# Fitting a minibinder to an SRCR domain

The most distinctive residue at this site is a tryptophan on a target helix, offering a broad aromatic face to the binder. Beside it lie strands bearing leucines and a valine, and a loop rich in aspartates. The target is an SRCR domain-containing protein from jawed vertebrates (Gnathostomata), and the binder is a 94-residue miniprotein. All structures and outcomes here are computed, not measured.

Target sequence: MTAVRLVNSNSSCSGRVEIFHNGNWGTVCDDSWDWNGAQVVCQQLGCGRALSALGSAHFGQGSGPIWLDDLQCSGTESSLTDCTHRGLGTHNCRHSEDAGVVCDDMTTVRLVNSNSSCSGRVEIFLNGNWGTVCDDVWDVNDAQVVCQQLGCGKALSAPRRAHFGQGSGPIWLDDLQCSGTESSLTHCTHRGLGTHNCVHSEDDGVICEGLQ

Starting binder: SNARQKAELDKLLAANGMTKEELMQALEAAIAELEAEKAKEKPGSAIARNIQARIDVLEFILRVLQNQNYGAHKFFPIMVEGFLFQLRKARKAQ

The binder engages the target mainly through two helices. On helix 3, Ala53 and Arg54 rest against target Trp35, while Asn50 hydrogen-bonds to target Asn36 and the Ser74 backbone. Helix 4 runs along target Leu51, Ser52, Leu54 and Val102, then reaches the loop around target Asp30. Both chains have a position 49 and a position 54, so watch which is meant. Each step modifies the running best.

## Step 1: Arg54Leu

The Arg54Leu variant's predicted affinity rises above that of the starting design. Both side chains lie against target Trp35, so the partner is unchanged. A plausible reading is that this spot beside the indole ring suits a shorter, uncharged side chain, which is cheaper to immobilize and strip of water. Leu54 is carried forward.

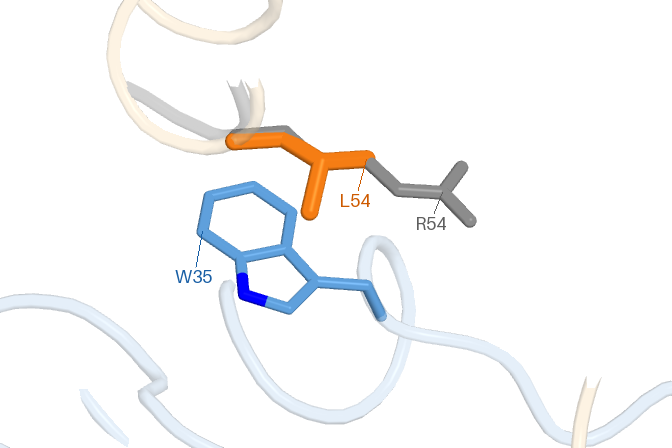
Arg54Leu beside target Trp35, with the old side chain in gray, the new one in orange and the target in blue. Throughout, dashed lines are the polar contacts of just the one model drawn; the discussion ignores those that don't recur across predictions.

## Step 2: Ile47Phe

Here's the takeaway for Ile47Phe: predicted binding holds steady. On helix 3, Ile47 only grazes target Thr76, whereas the larger phenylalanine settles against both Ser74 and Thr76. These small polar loop residues probably offer an aromatic ring little reward. Ile47 stays.

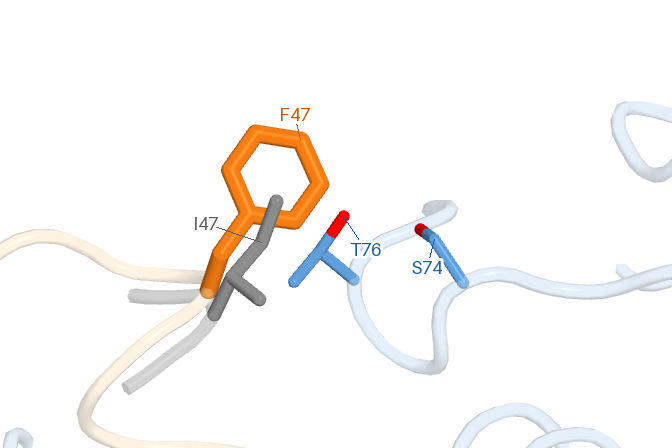
Ile47Phe near target Ser74 and Thr76.

## Step 3: Leu54Gln and Gln86Asp

The Leu54Gln/Gln86Asp variant looks, in the model, like a worse binder than the running best. Gln54 still covers target Trp35. On helix 4, however, Gln86 hydrogen-bonds to the target's Trp33 backbone and leans on Asp34, while the shorter aspartate merely brushes that stretch. It also brings negative charge to an acidic loop. That makes it the likelier culprit, though this step alone cannot separate the two. Neither is kept.

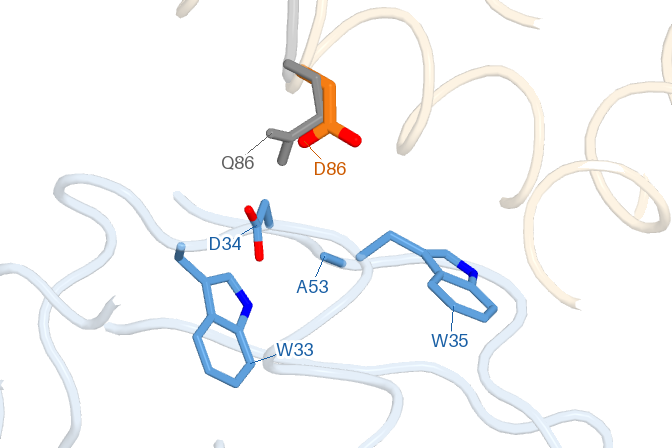
Gln86Asp beside target Trp33, Asp34 and Trp35.

## Step 4: Asp56Asn and Phe85Tyr

With Asp56Asn and Phe85Tyr, binding to the target drops, per the model. Binder position 56 skims target Arg49 either way. Tyr85 keeps phenylalanine's contacts with target Leu54 and Gly55 and hydrogen-bonds to Asp30, and binder Gln86 gains a bond to the target's Ala53 backbone.

The contacts don't explain the decline. Burying a hydroxyl may be costly, or neutralizing Asp56 may remove some attraction to the arginine. Both are discarded.

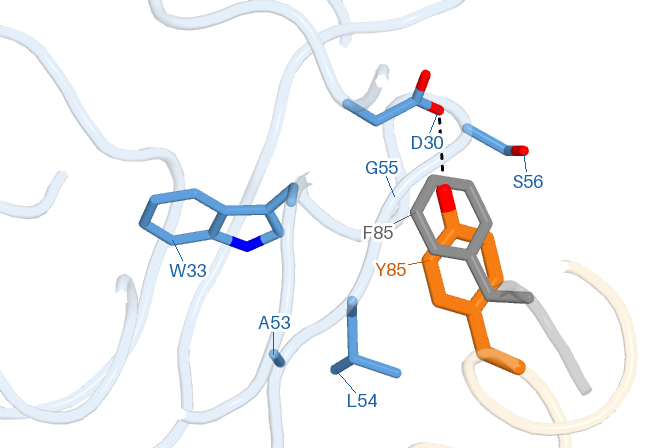
Phe85Tyr among target Asp30, Leu54 and Gly55.

## Step 5: Gln86Leu and Lys89Glu

The Gln86Leu/Lys89Glu variant's computed affinity sinks below the running best. Leu86 touches target Asp34 and Trp35, but its side chain cannot replace glutamine's hydrogen bond to Trp33. Glu89 loses lysine's bond to the target's Asp30 backbone and puts an acid near the aspartates. Binder Phe85 picks up contact with target Trp33, apparently too little compensation. Either substitution could be responsible, and neither is retained.

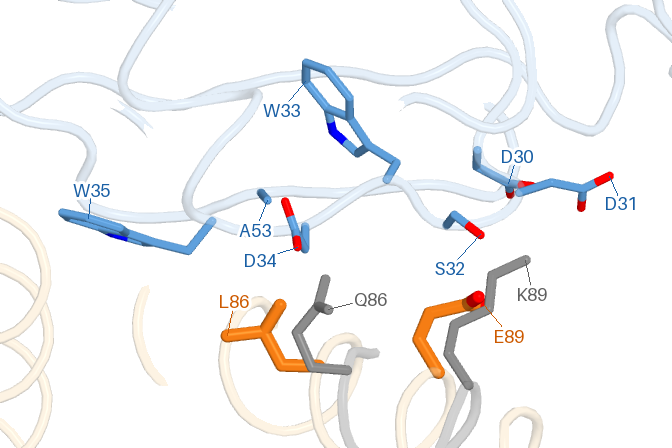
Gln86Leu and Lys89Glu along the target stretch from Asp30 to Trp35.

## Step 6: Arg49Met and Leu54Pro

For Arg49Met with Leu54Pro, the takeaway is that modelled binding deteriorates sharply. Binder Arg49 hydrogen-bonds to the backbone of target Gly128, outside the main site, while methionine finds no lasting partner.

Pro54 still meets target Trp35, but proline lacks the backbone NH that a helix needs, and its neighbors' contacts shift. Binder Ala53 leaves Trp35, Val57 moves from target Arg49 to Trp35, and Asp56 forms a salt bridge with that arginine. This suggests a displaced helix 3, although the blame may be shared. The pair is dropped.

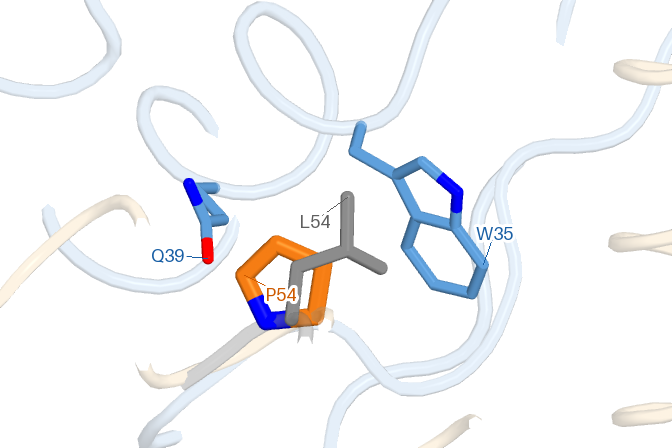
Leu54Pro near target Trp35 and Gln39, with the old binder laid onto the new pose.

## Step 7: Leu54Pro and Glu81Arg

The Leu54Pro/Glu81Arg variant is predicted to be a worse binder than the running best. Proline again stays on target Trp35 while binder Ala53 loses it, this time moving to target Arg49. On helix 4, Arg81 remains against target Leu54 and His58 but lacks glutamate's hydrogen bond to the histidine. Both changes offer a plausible cause, and neither goes forward.

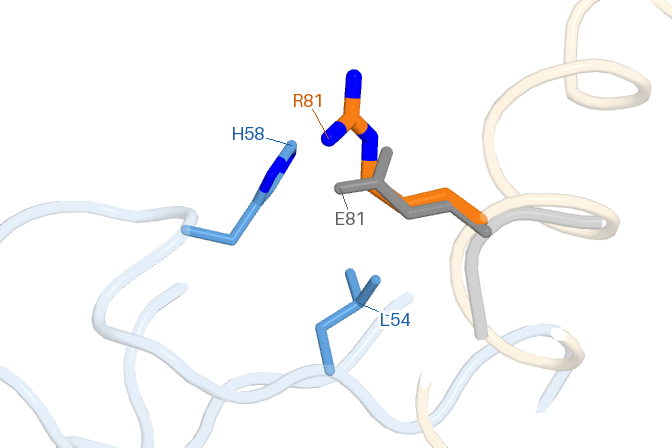
Glu81Arg beside target Leu54 and His58.

## Step 8: Arg49Gln and Lys89Arg

Trying Arg49Gln with Lys89Arg lowers predicted binding. Gln49 loses the bond to target Gly128. Arg89 keeps the bond to the target's Asp30 backbone and extends to the Ser32 and Trp33 backbones, as its branched head allows. Binder Phe60 and Arg63 also reach target Leu150.

A richer set of contacts is evidently no guarantee. Losing binder Arg49 may matter, as in step 6, but it is never changed alone. The running best stands.

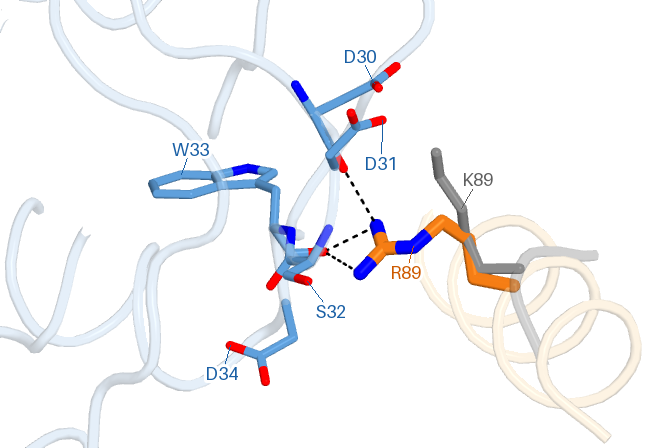
Lys89Arg near target Asp30, Ser32 and Trp33, with the old binder laid onto the new pose.

## Step 9: Met79Leu

The Met79Leu variant's predicted affinity falls far below the running best. Leucine still touches target Leu51, but its helix 4 neighbors suffer: Phe75 loses target Leu51 and Ile78 loses target Val102. On helix 3, Asn50 gains contact with target Trp35 and Asp56 a salt bridge to target Arg49.

Methionine is slim and flexible, so branched leucine probably keeps the helix from seating as closely. Even a conservative hydrophobic swap can be expensive. Met79 stays.

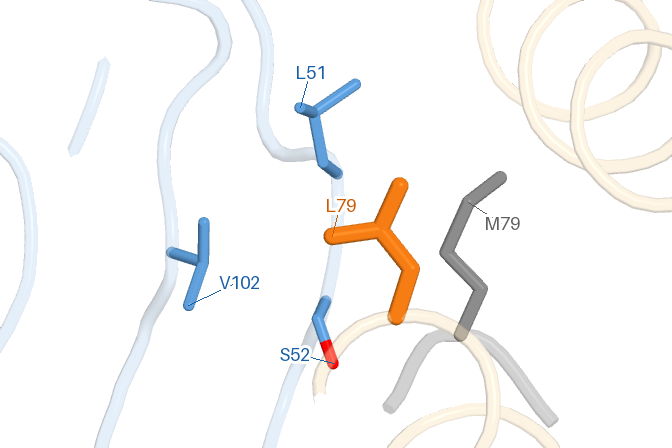
Met79Leu near target Leu51, Ser52 and Val102.

## Step 10: Ile78Val

The takeaway for Ile78Val is that computed binding holds steady. Valine, one carbon shorter, gives up target His58 but keeps Leu54 and Val102. The hydrogen bond to target Ser52 is a backbone interaction and survives too. Touching His58 from here seems dispensable, but with no gain, Ile78 remains.

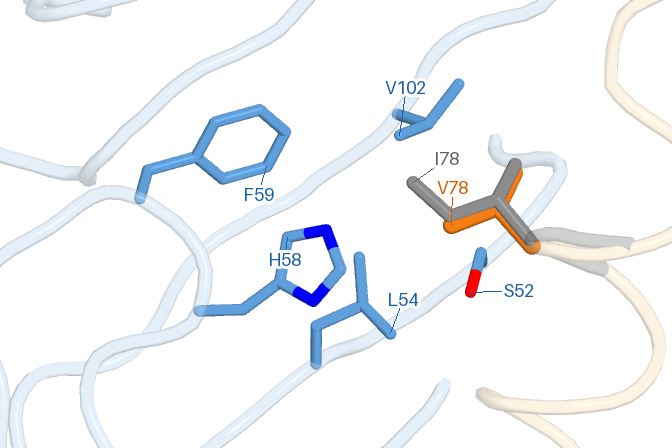
Ile78Val among target Ser52, Leu54, His58 and Val102.

## Step 11: Ala46Gly and Phe85Leu

The Ala46Gly/Phe85Leu variant looks like a much worse binder in the prediction. Binder position 46 has only a glancing contact with target Thr76, before and after. Leu85 keeps target Leu54 but no longer spans Asp30 and Gly55, and binder Ile78 slips off target His58. The lost ring is the more visible problem, though glycine could also loosen helix 3. Both are set aside.

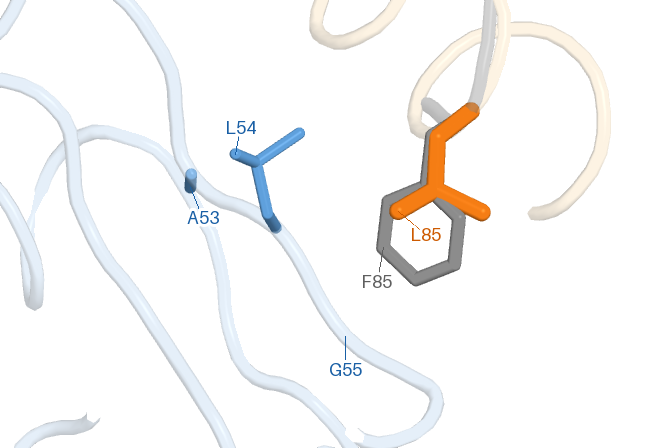
Phe85Leu near target Ala53, Leu54 and Gly55, with the old binder laid onto the new pose.

## Step 12: Leu54Gln

With Leu54Gln alone, binding holds steady, per the model. Glutamine lies against target Trp35 just as leucine does, so this position need not be strictly hydrophobic. The result also points to Gln86Asp as the source of the loss in step 3. Leu54 stays in the running best.

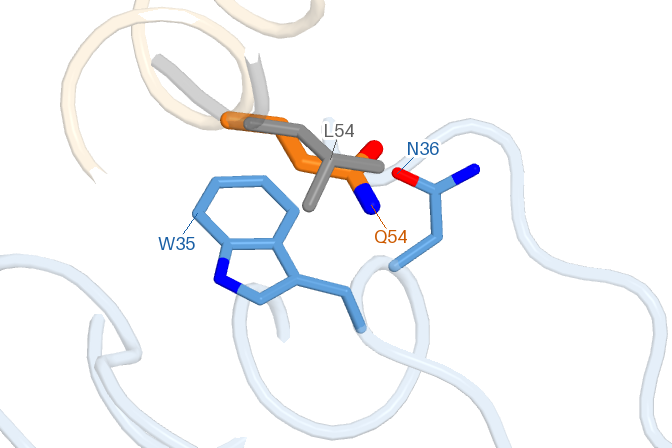
Leu54Gln beside target Trp35 and Asn36.

## Step 13: Ala46Ser and Ile78Met

The Ala46Ser/Ile78Met variant's expected affinity stays level with the running best. Ser46 remains at the fringe, by target Thr76. Met78 trades target Leu54 for Phe59 while keeping His58, Val102 and the backbone bond to Ser52. Together with the valine result, this suggests that position 78 accepts several hydrophobic shapes. Neither substitution is adopted.

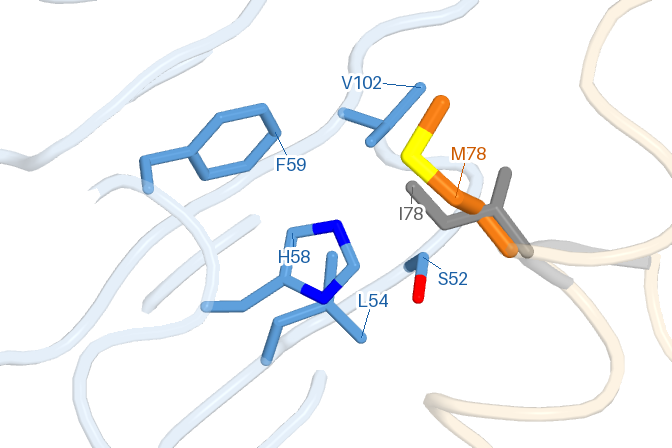
Ile78Met near target Leu54, His58, Phe59 and Val102.

## Step 14: Gly82Ile and Lys89His

For Gly82Ile with Lys89His, predicted binding deteriorates severely. The model cannot place this binder reliably, so its new contacts are unknown. In the running best, Gly82 comes close enough for a backbone hydrogen bond with target Ser52, and isoleucine probably has no room there. Histidine may also be too short to reach target Asp30 as lysine does. Neither is kept.

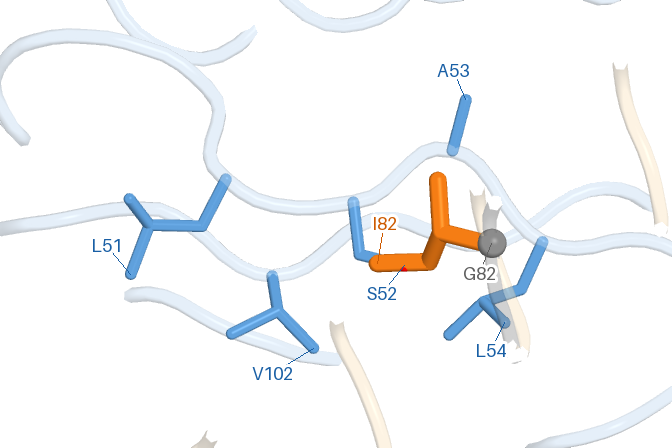
Gly82Ile near target Leu51, Ser52 and Ala53, with the variant laid onto the earlier design's pose.

## Step 15: Met79Leu and Glu81Arg

The Met79Leu/Glu81Arg variant comes out as a weaker predicted binder than the running best. Leu79 stays on target Leu51, but again binder Phe75 loses that residue and Ile78 loses target Val102, now along with His58. Arg81 again lacks the hydrogen bond to target His58. Met79Leu alone is enough to cause a drop, and the contacts don't explain why this one is milder. Both are discarded.

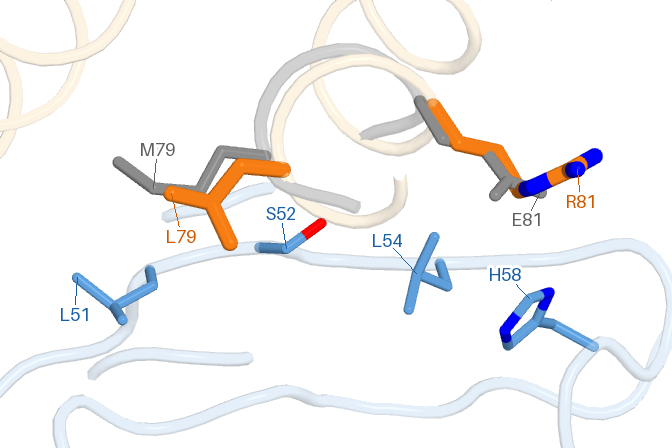
Met79Leu and Glu81Arg near target Leu51, Leu54 and His58.

## Step 16: Leu54His and Phe60Ile

Trying Leu54His with Phe60Ile raises binding, per the model. His54 keeps the contact with target Trp35, where its flat ring could sit well against the indole. Further along helix 3, Phe60 has no consistent target partner, while Ile60 lightly touches target Arg49. These small contact changes don't reveal which substitution earns the gain. Both are carried forward.

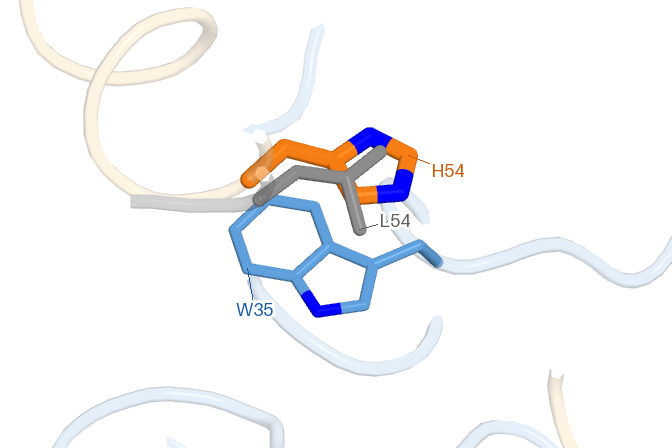
Leu54His against target Trp35.

## Step 17: Met79Asn and Phe85Leu

The Met79Asn/Phe85Leu variant's predicted affinity sinks far below the running best. No trustworthy bound arrangement emerges, so only the old contacts can guide us. Asparagine replaces the methionine on target Leu51 with a short polar group, and leucine removes the ring spanning target Asp30, Leu54 and Gly55. Helix 4 plausibly loses its grip at both places. Neither is kept.

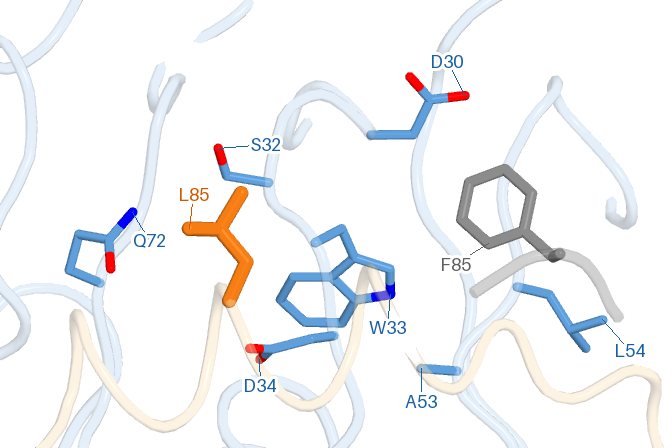
Phe85Leu near target Asp30, Trp33 and Leu54, with the variant laid onto the earlier design's pose.

## What the predictions favor

The overall best comes from step 16 and differs from the start by Arg54His and Phe60Ile. It is predicted to bind far better than the starting design, with a confidently modelled interface.

Final binder: SNARQKAELDKLLAANGMTKEELMQALEAAIAELEAEKAKEKPGSAIARNIQAHIDVLEIILRVLQNQNYGAHKFFPIMVEGFLFQLRKARKAQ

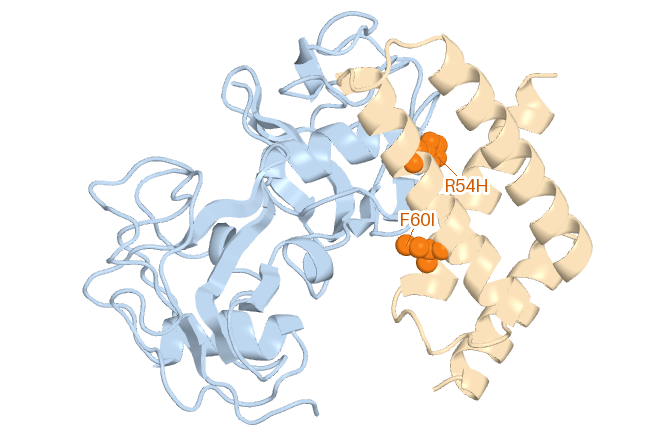
The final complex, with the target in pale blue, the binder in pale orange and the side chains that differ from the start as orange spheres.

On helix 3, the predictions favor Ala53 and a medium-sized, uncharged residue at 54 against target Trp35. Leucine and glutamine do about equally well, and the best design pairs histidine with Ile60. Asn50 and Val57 support this face but are untested. Extra bulk at 47 brings nothing, and both variants replacing binder Arg49 fare worse.

Helix 4 makes most of the interface. The predictions favor flexible Met79 on target Leu51 with Phe75 alongside, a hydrophobic residue at 78, and tiny Gly82 against target Ser52. Glu81 bonds to target His58, and Phe85 covers target Leu54 and Gly55. At the acidic loop, Gln86 bonds to the target backbone, and Lys89 forms salt bridges with target Asp30 and Asp31 in the final model.

The clearest thing to avoid is leucine at 79, followed by aspartate at 86. On evidence from paired substitutions only, the predictions also disfavor proline at 54, bulk at 82, a smaller side chain at 85 and negative charge at 89.